Client: The target is a sugar 3,4-ketoisomerase from Hymenobacteraceae: MERKSTKLFRIATPAGLGPIPEKEPLNGRPNSENGIHRVCVTSPVMMTSEPQLLPLRHLPDAAGTLISTQDAAGLPFAVQRVFWVFASAQGTQRGGHAHRTTQELLVVLQGTVRVETQTAQGRKTFELTGPTQSLYIPPLCWITVHPSANAVLCCMTSTVFNEADYIREYSIFQNELR

The starting antibody Fv, numbered sequentially along each chain, is: VH: QVQLQQPGTDLVKPGASVKLSCKASGYTFTFLGLHWVKQRPGQGLEWIGNIYPVLNLVNQNEKFKNKATLTVDKSSSTAYMHLSSLTSEDSAVYYCAIPYSTEEYWGQGTTLTVSS VL: DIVMTQSQKFMSTSVGDRVSVTCKASQNVENEVAWYQQKPGQSPKALIYSASKRFSGVPDRFTGSGSGTDFTLTISDVQSEDLTEYFCEQFYSSTGTFGGGTKLEIK

Structure prediction before any mutation:
């Protein structure tokens, strides 16, 4: 696979743990204003077992704001599957599962989404309110998703769909998580 | 069917190190965490730690922090536990175990004898 | 670390009795407790997970109960093969700990 992603963002390599992009990271820069984006992804190579918010690189200009990814650049994994969910009825709850090996990034494109998570380290709740942040979901993390009625939730995953990778019963999650 | 294969015995000298193995089959090795448990003769069970191969994530009983190192070889579906600076207190049966669905699978254990 | 205490090391019972083995956690572990049976010379056999759910193939006479800090394994209609050792274990955090064990003996 050719490395076409290096023109604008140089955030990750196909070889795994992403070397720092060619552009200087925005960490510690005087221009910490939002809007001009930062290429700083504080992804600690996703070796943690905990869900966490990750900022997404974005490029604002007069026509709006661009967020893009190429060759898994700026993401903690190479994306193998993308899907999105919309038009949820009010009060809808989604999820109620964990994955054995799949990593996920959740991005709300419109509306808001509250995500309840559980890992071996405990429970955390996250609010997704806009498209410049993502929620990283590690393997072995039980999630429950509460979208607003107007929400559009995008999910990027590290694997194609595989039913054997799902844990759909909470008691089985508890047994296998031990 | 899921199986965990462990060598039956190992004999080592005090002060040496040993690498115990647990070869897994019958499931996707990266799907599950693998646990190590110690049992001295005539005594109870002692959890050493576990390893989740998917992220090489290790959780470990603090008591064994400087005694045991857990690793995996994904290509051979084998988990390893390295025990260092062996003493007679390390003489025990060491089990590997996997909780899976509504089941739990145990190896038959490796009897480690540390003897001069 | 979370300490799991089985206060009775030995318990006497008879075939046909109901016996309860107790386990106390040093802190709230919700329902994240498992129970094990171990016969001499054998690997442990898992009986109960999530405090009250039986593993596949475990006879109905084994019942787990409790939550928080106090947990009980109850064996109804004790059989001769049940006269062996039982351990509780918690997995509330990323570390697990076993209780010290309770041996059931013939009265």

Consultant: Every structure and change in binding here is predicted, not measured.

Client: What does heavy Phe31Leu do? That CDR-H1 ring rests against target Arg100, Thr101 and Ala164.

Consultant: It is expected to hurt badly, and no reliable pose emerges. Leucine may be too small to span that patch.

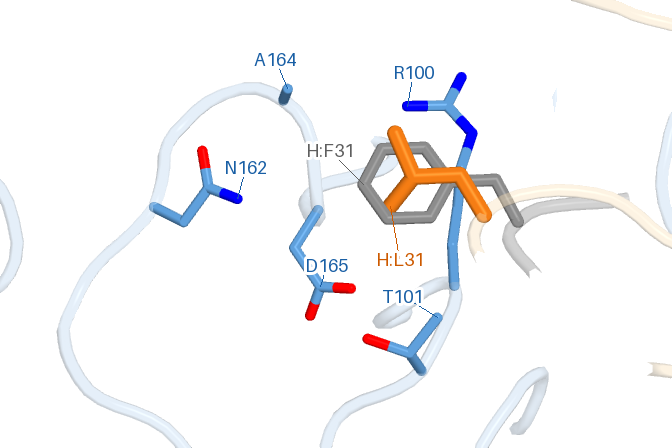
Heavy Phe31Leu near target Arg100, Thr101 and Ala164, with the old side chain gray, the new orange and target residues blue. In every panel, a dashed line is a polar contact in that particular model; the description keeps to bonds found in a majority of the models.

Client: How about heavy Ser101Val with light Ala34Gln and Phe55Trp? Ser101's backbone hydrogen-bonds to target Asn175 and Glu176, Ala34 grazes target Arg178, and Phe55 lies against Asn175.

Consultant: By the model, this variant is far less likely to bind. Its placement is uncertain. Three larger side chains could crowd the interface, but none can be singled out.

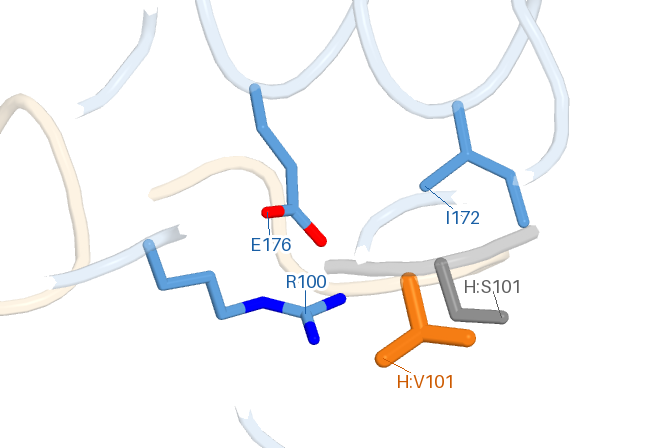
Heavy Ser101Val beside target Arg100, Ile172 and Glu176.

Client: Light Phe91, in CDR-L3, packs against target Arg178. What about Phe91Leu?

Consultant: Expect it to hurt greatly. The model finds no convincing pose, perhaps because leucine lacks the flat face that suits arginine.

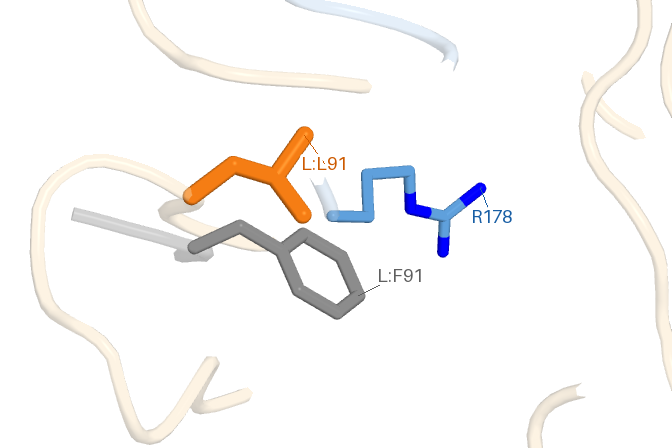
Light Phe91Leu beside target Arg178.

Client: And light Phe91Tyr, at that same contact?

Consultant: Binding is less likely, by the model, though the setback is smaller. The pose is again unsettled; the ring survives, but its hydroxyl may fit poorly.

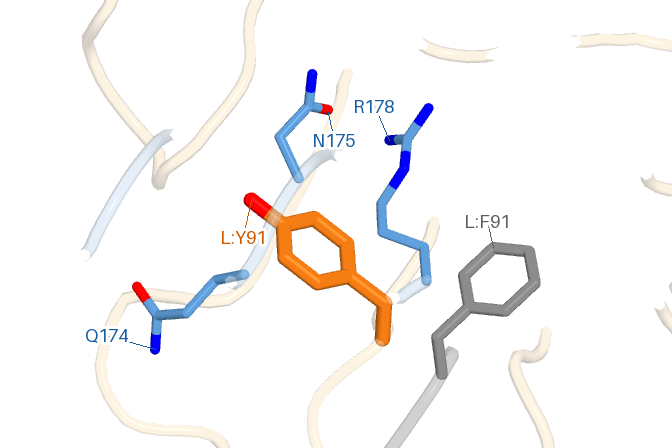
Light Phe91Tyr near target Gln174, Asn175 and Arg178.

Client: What of heavy Leu57Tyr, where CDR-H2 meets target Ser49?

Consultant: The predicted chance of binding hardly moves, so the starting design remains the template. Tyrosine touches target Thr48 as well as Ser49, but extra contact here apparently adds little.

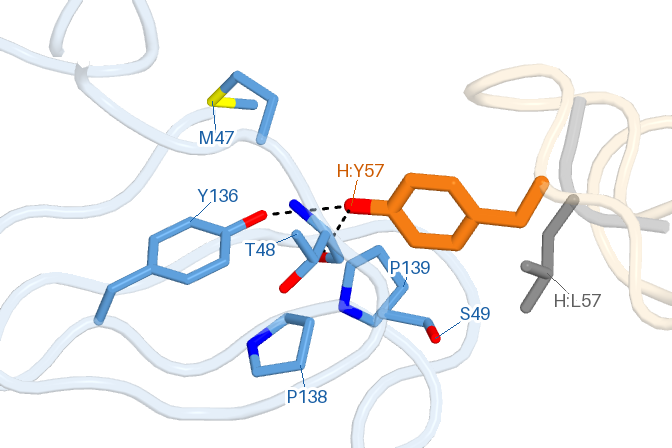
Heavy Leu57Tyr near target Thr48 and Ser49.

Client: Heavy Tyr100, in CDR-H3, only brushes target Arg100, Asn175 and Glu176. How does Tyr100Phe fare?

Consultant: It is expected to help, and this variant becomes the template. Phenylalanine packs against target Arg100 and Glu176. Without the hydroxyl, the ring can probably settle closer to their side chains.

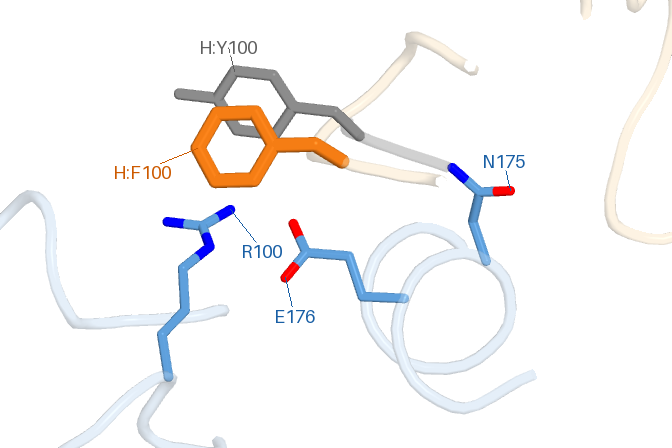
Heavy Tyr100Phe among target Arg100, Asn175 and Glu176.

Client: What if light Phe91Asp replaces the ring against target Arg178?

Consultant: That is much less likely to bind, by the model, and yields no dependable pose. An opposite charge seems a poor substitute for aromatic packing.

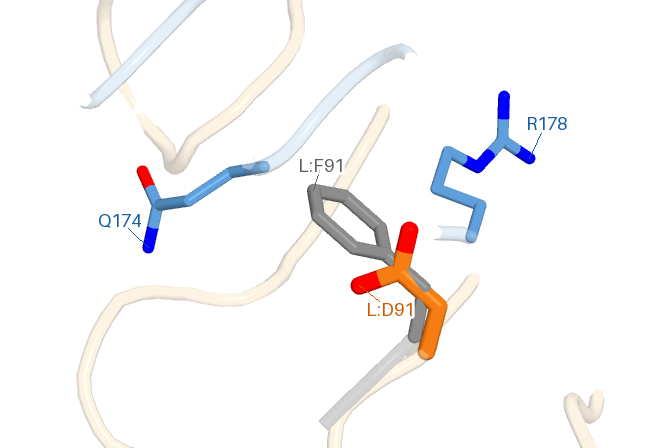
Light Phe91Asp near target Gln174 and Arg178, with the variant laid onto the earlier design's pose.

Client: Consider heavy Phe29Tyr and Ser101Glu with light Asn31Glu. Phe29 has no lasting target contact, Ser101 bonds through its backbone to target Asn175 and Glu176, and Asn31 hydrogen-bonds to target Gln174.

Consultant: Together they are expected to help, and all three enter the template. Heavy Tyr29 packs against target Ala164 and hydrogen-bonds to its backbone, heavy Glu101 keeps the backbone bonds, and light Glu31 lets go of the target. Light Tyr49 gains a bond to target Ser171's backbone, while heavy His35 and Asn50 each lose a contact with target Arg178. The new hydrogen bonds may outweigh the losses, but no single substitution can take the credit.

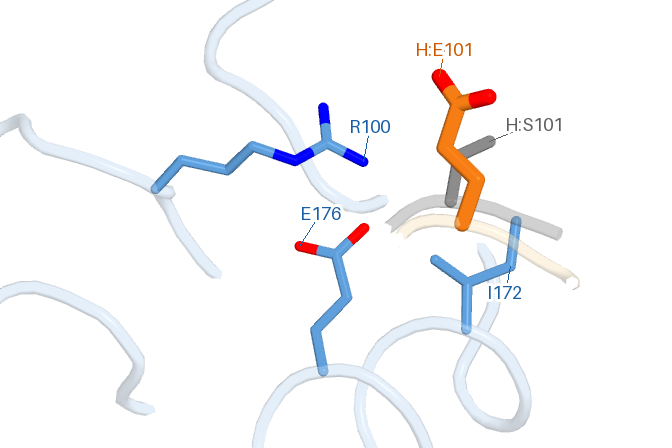
Heavy Ser101Glu beside target Arg100, Ile172 and Glu176.

Client: Heavy Pro99 sits against target Asn175. What happens with Pro99Val?

Consultant: The model makes binding far less likely. Valine touches target Asn175 and Glu176, and some Arg178 contacts return, but heavy Tyr29 loses target Ala164 and heavy Phe100 loses Glu176. Proline's rigidity probably holds CDR-H3 in shape.

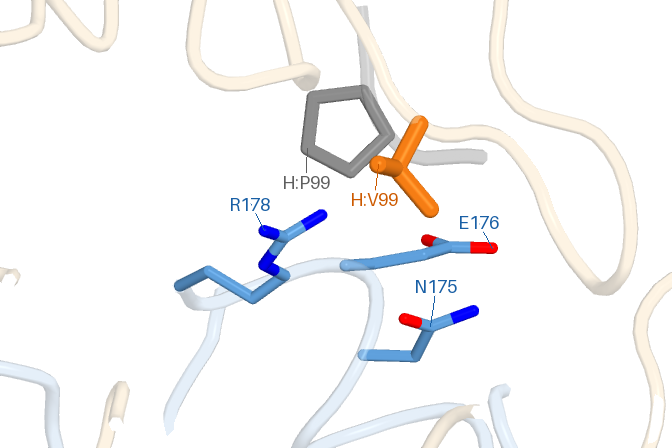
Heavy Pro99Val near target Asn175, Glu176 and Arg178.

Client: And heavy Tyr52Arg? This CDR-H2 tyrosine packs against target Leu140 and hydrogen-bonds to the backbone of Leu177 and Arg178.

Consultant: This variant is more likely to bind, by the model, and takes over as the template. Arginine bonds to the backbone of target Glu176, Leu177 and Arg178, and packs against Leu177. Its long reach and multiple hydrogen-bond donors probably suit the exposed oxygens where the target's last helix ends.

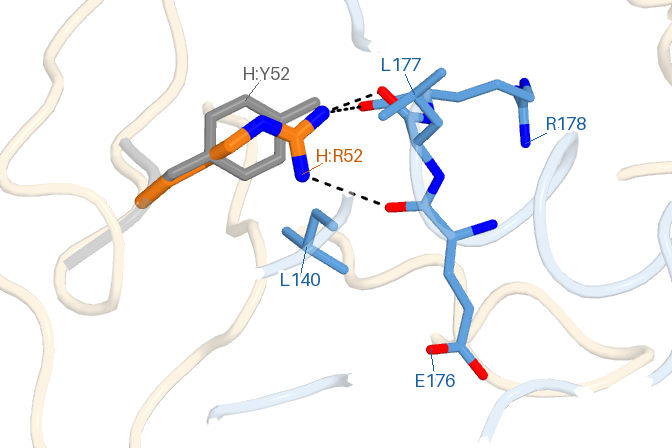
Heavy Tyr52Arg near target Leu140, Glu176, Leu177 and Arg178.

Client: What about light Phe55Leu, in CDR-L2, against target Asn175?

Consultant: It is expected to make little difference, and the template stays. Leucine only skims Asn175, while light Tyr49 picks up target Gln174, possibly compensating.

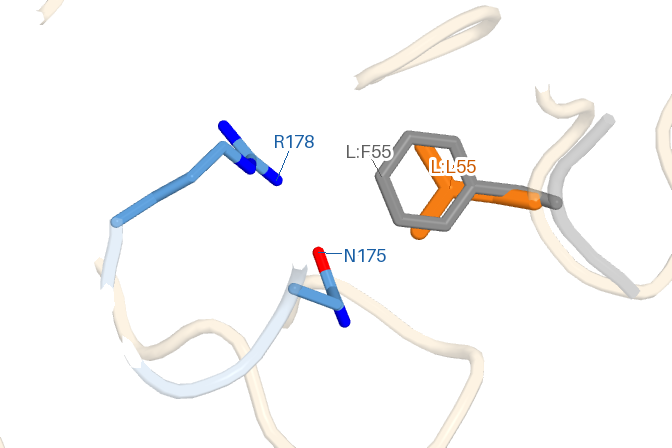
Light Phe55Leu near target Asn175 and Arg178.

Client: Take heavy Leu57Ile with light Tyr49Trp and Ser50Gly. Leu57 now just grazes target Ser49, and Ser50 target Gln174. Tyr49, a framework residue, bonds to target Ser171's backbone and packs against Ser171, Asn175 and Arg178.

Consultant: By the model, binding is about as likely as before, so none is kept. Isoleucine packs against target Ser49, tryptophan retains tyrosine's contacts and adds Gln174, and glycine has no steady contact. Another large aromatic seems acceptable, though gains and losses could cancel.

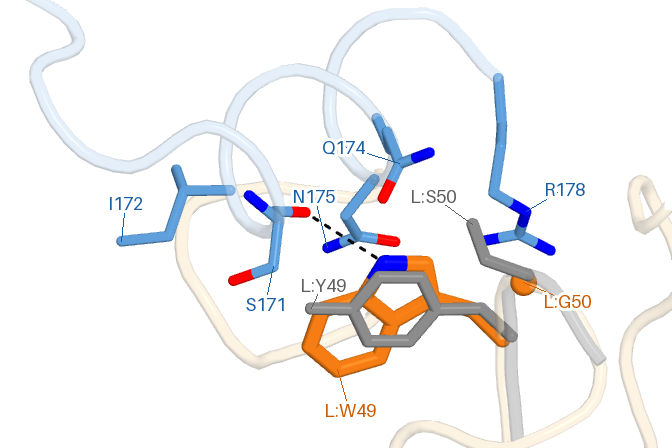
Light Tyr49Trp and Ser50Gly near target Ser171, Gln174, Asn175 and Arg178.

Client: Heavy Leu32, in CDR-H1, leans on target Arg100. How is Leu32His?

Consultant: That substitution is expected to hurt. Histidine scarcely reaches Arg100, and its polar ring probably suits arginine's hydrocarbon stem less well.

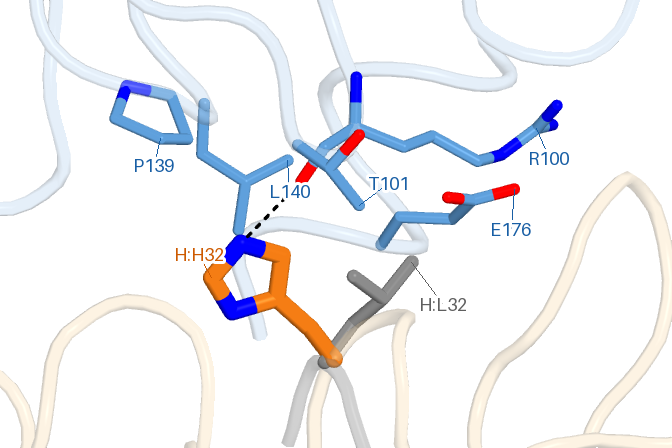
Heavy Leu32His near target Arg100, Thr101 and Glu176.

Client: What about heavy Arg52Thr with light Tyr49Ala and Ser50Asp? Arg52 holds the target backbone from Glu176 to Arg178, Tyr49 covers target Ser171, Asn175 and Arg178, and Ser50 brushes target Gln174.

Consultant: The combination is expected to hurt severely. Threonine merely grazes target Leu140 and alanine loses contact, although aspartate packs against Gln174. Light Ser94 also loses its bond to target Gln121. Shortening two well-connected side chains is the likely cause, but their shares cannot be separated.

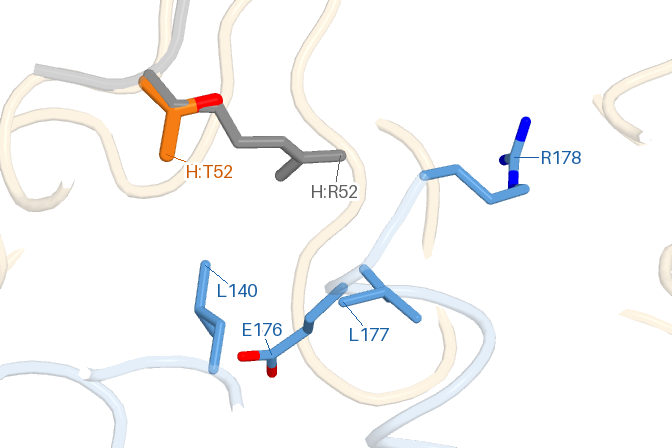
Heavy Arg52Thr near target Leu140, Glu176, Leu177 and Arg178.

Client: And light Phe55Trp alone, at the contact with target Asn175?

Consultant: It is less likely to bind, by the model. Tryptophan still meets Asn175, but light Tyr49 loses that contact and its bond to target Ser171, and heavy Pro99 loses target Arg178. Since leucine is tolerated, the extra bulk probably displaces its neighbors.

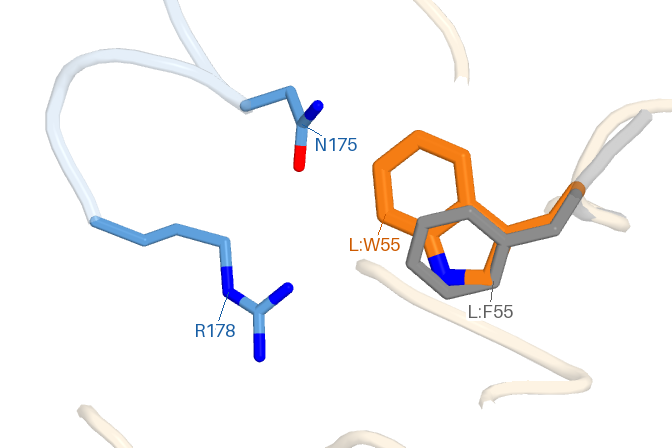
Light Phe55Trp near target Asn175 and Arg178, with the old binder laid onto the new pose.

Client: Which design comes out best?

Consultant: The template carrying heavy Phe29Tyr, Tyr52Arg, Tyr100Phe and Ser101Glu with light Asn31Glu. By the model, it is far more likely to bind than the starting design, and its interface is confidently predicted: VH: QVQLQQPGTDLVKPGASVKLSCKASGYTYTFLGLHWVKQRPGQGLEWIGNIRPVLNLVNQNEKFKNKATLTVDKSSSTAYMHLSSLTSEDSAVYYCAIPFETEEYWGQGTTLTVSS VL: DIVMTQSQKFMSTSVGDRVSVTCKASQNVEEEVAWYQQKPGQSPKALIYSASKRFSGVPDRFTGSGSGTDFTLTISDVQSEDLTEYFCEQFYSSTGTFGGGTKLEIK

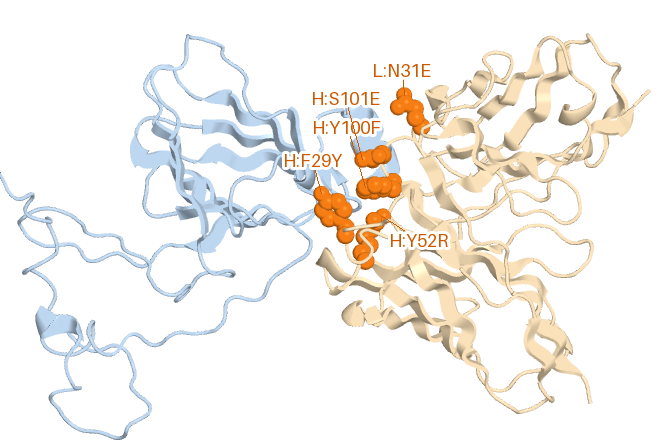
The whole final complex, target pale blue and binder pale orange, with side chains that differ from the start as orange spheres.

Client: So what does this target want?

Consultant: The predictions favor a close grip on the target's final stretch, Ser171 to Arg178. Heavy Arg52 donates hydrogen bonds to its backbone, while heavy Pro99 likely shapes the loop whose backbone meets target Asn175 and Glu176. Target Arg178 takes a salt bridge from heavy Glu104, a hydrogen bond from light Tyr36, and packing from light Phe91 and a large aromatic at light 49. Around target Arg100, the predictions favor nonpolar heavy Leu32 and Phe100, with Tyr29 nearby as part of a combined gain.

Heavy 57 looks tolerant, and light 55 accepts phenylalanine or leucine. The model disfavors tryptophan there, leucine at heavy 31, histidine at heavy 32, valine at heavy 99, shortening heavy 52 and light 49 together, and every replacement tried for light Phe91.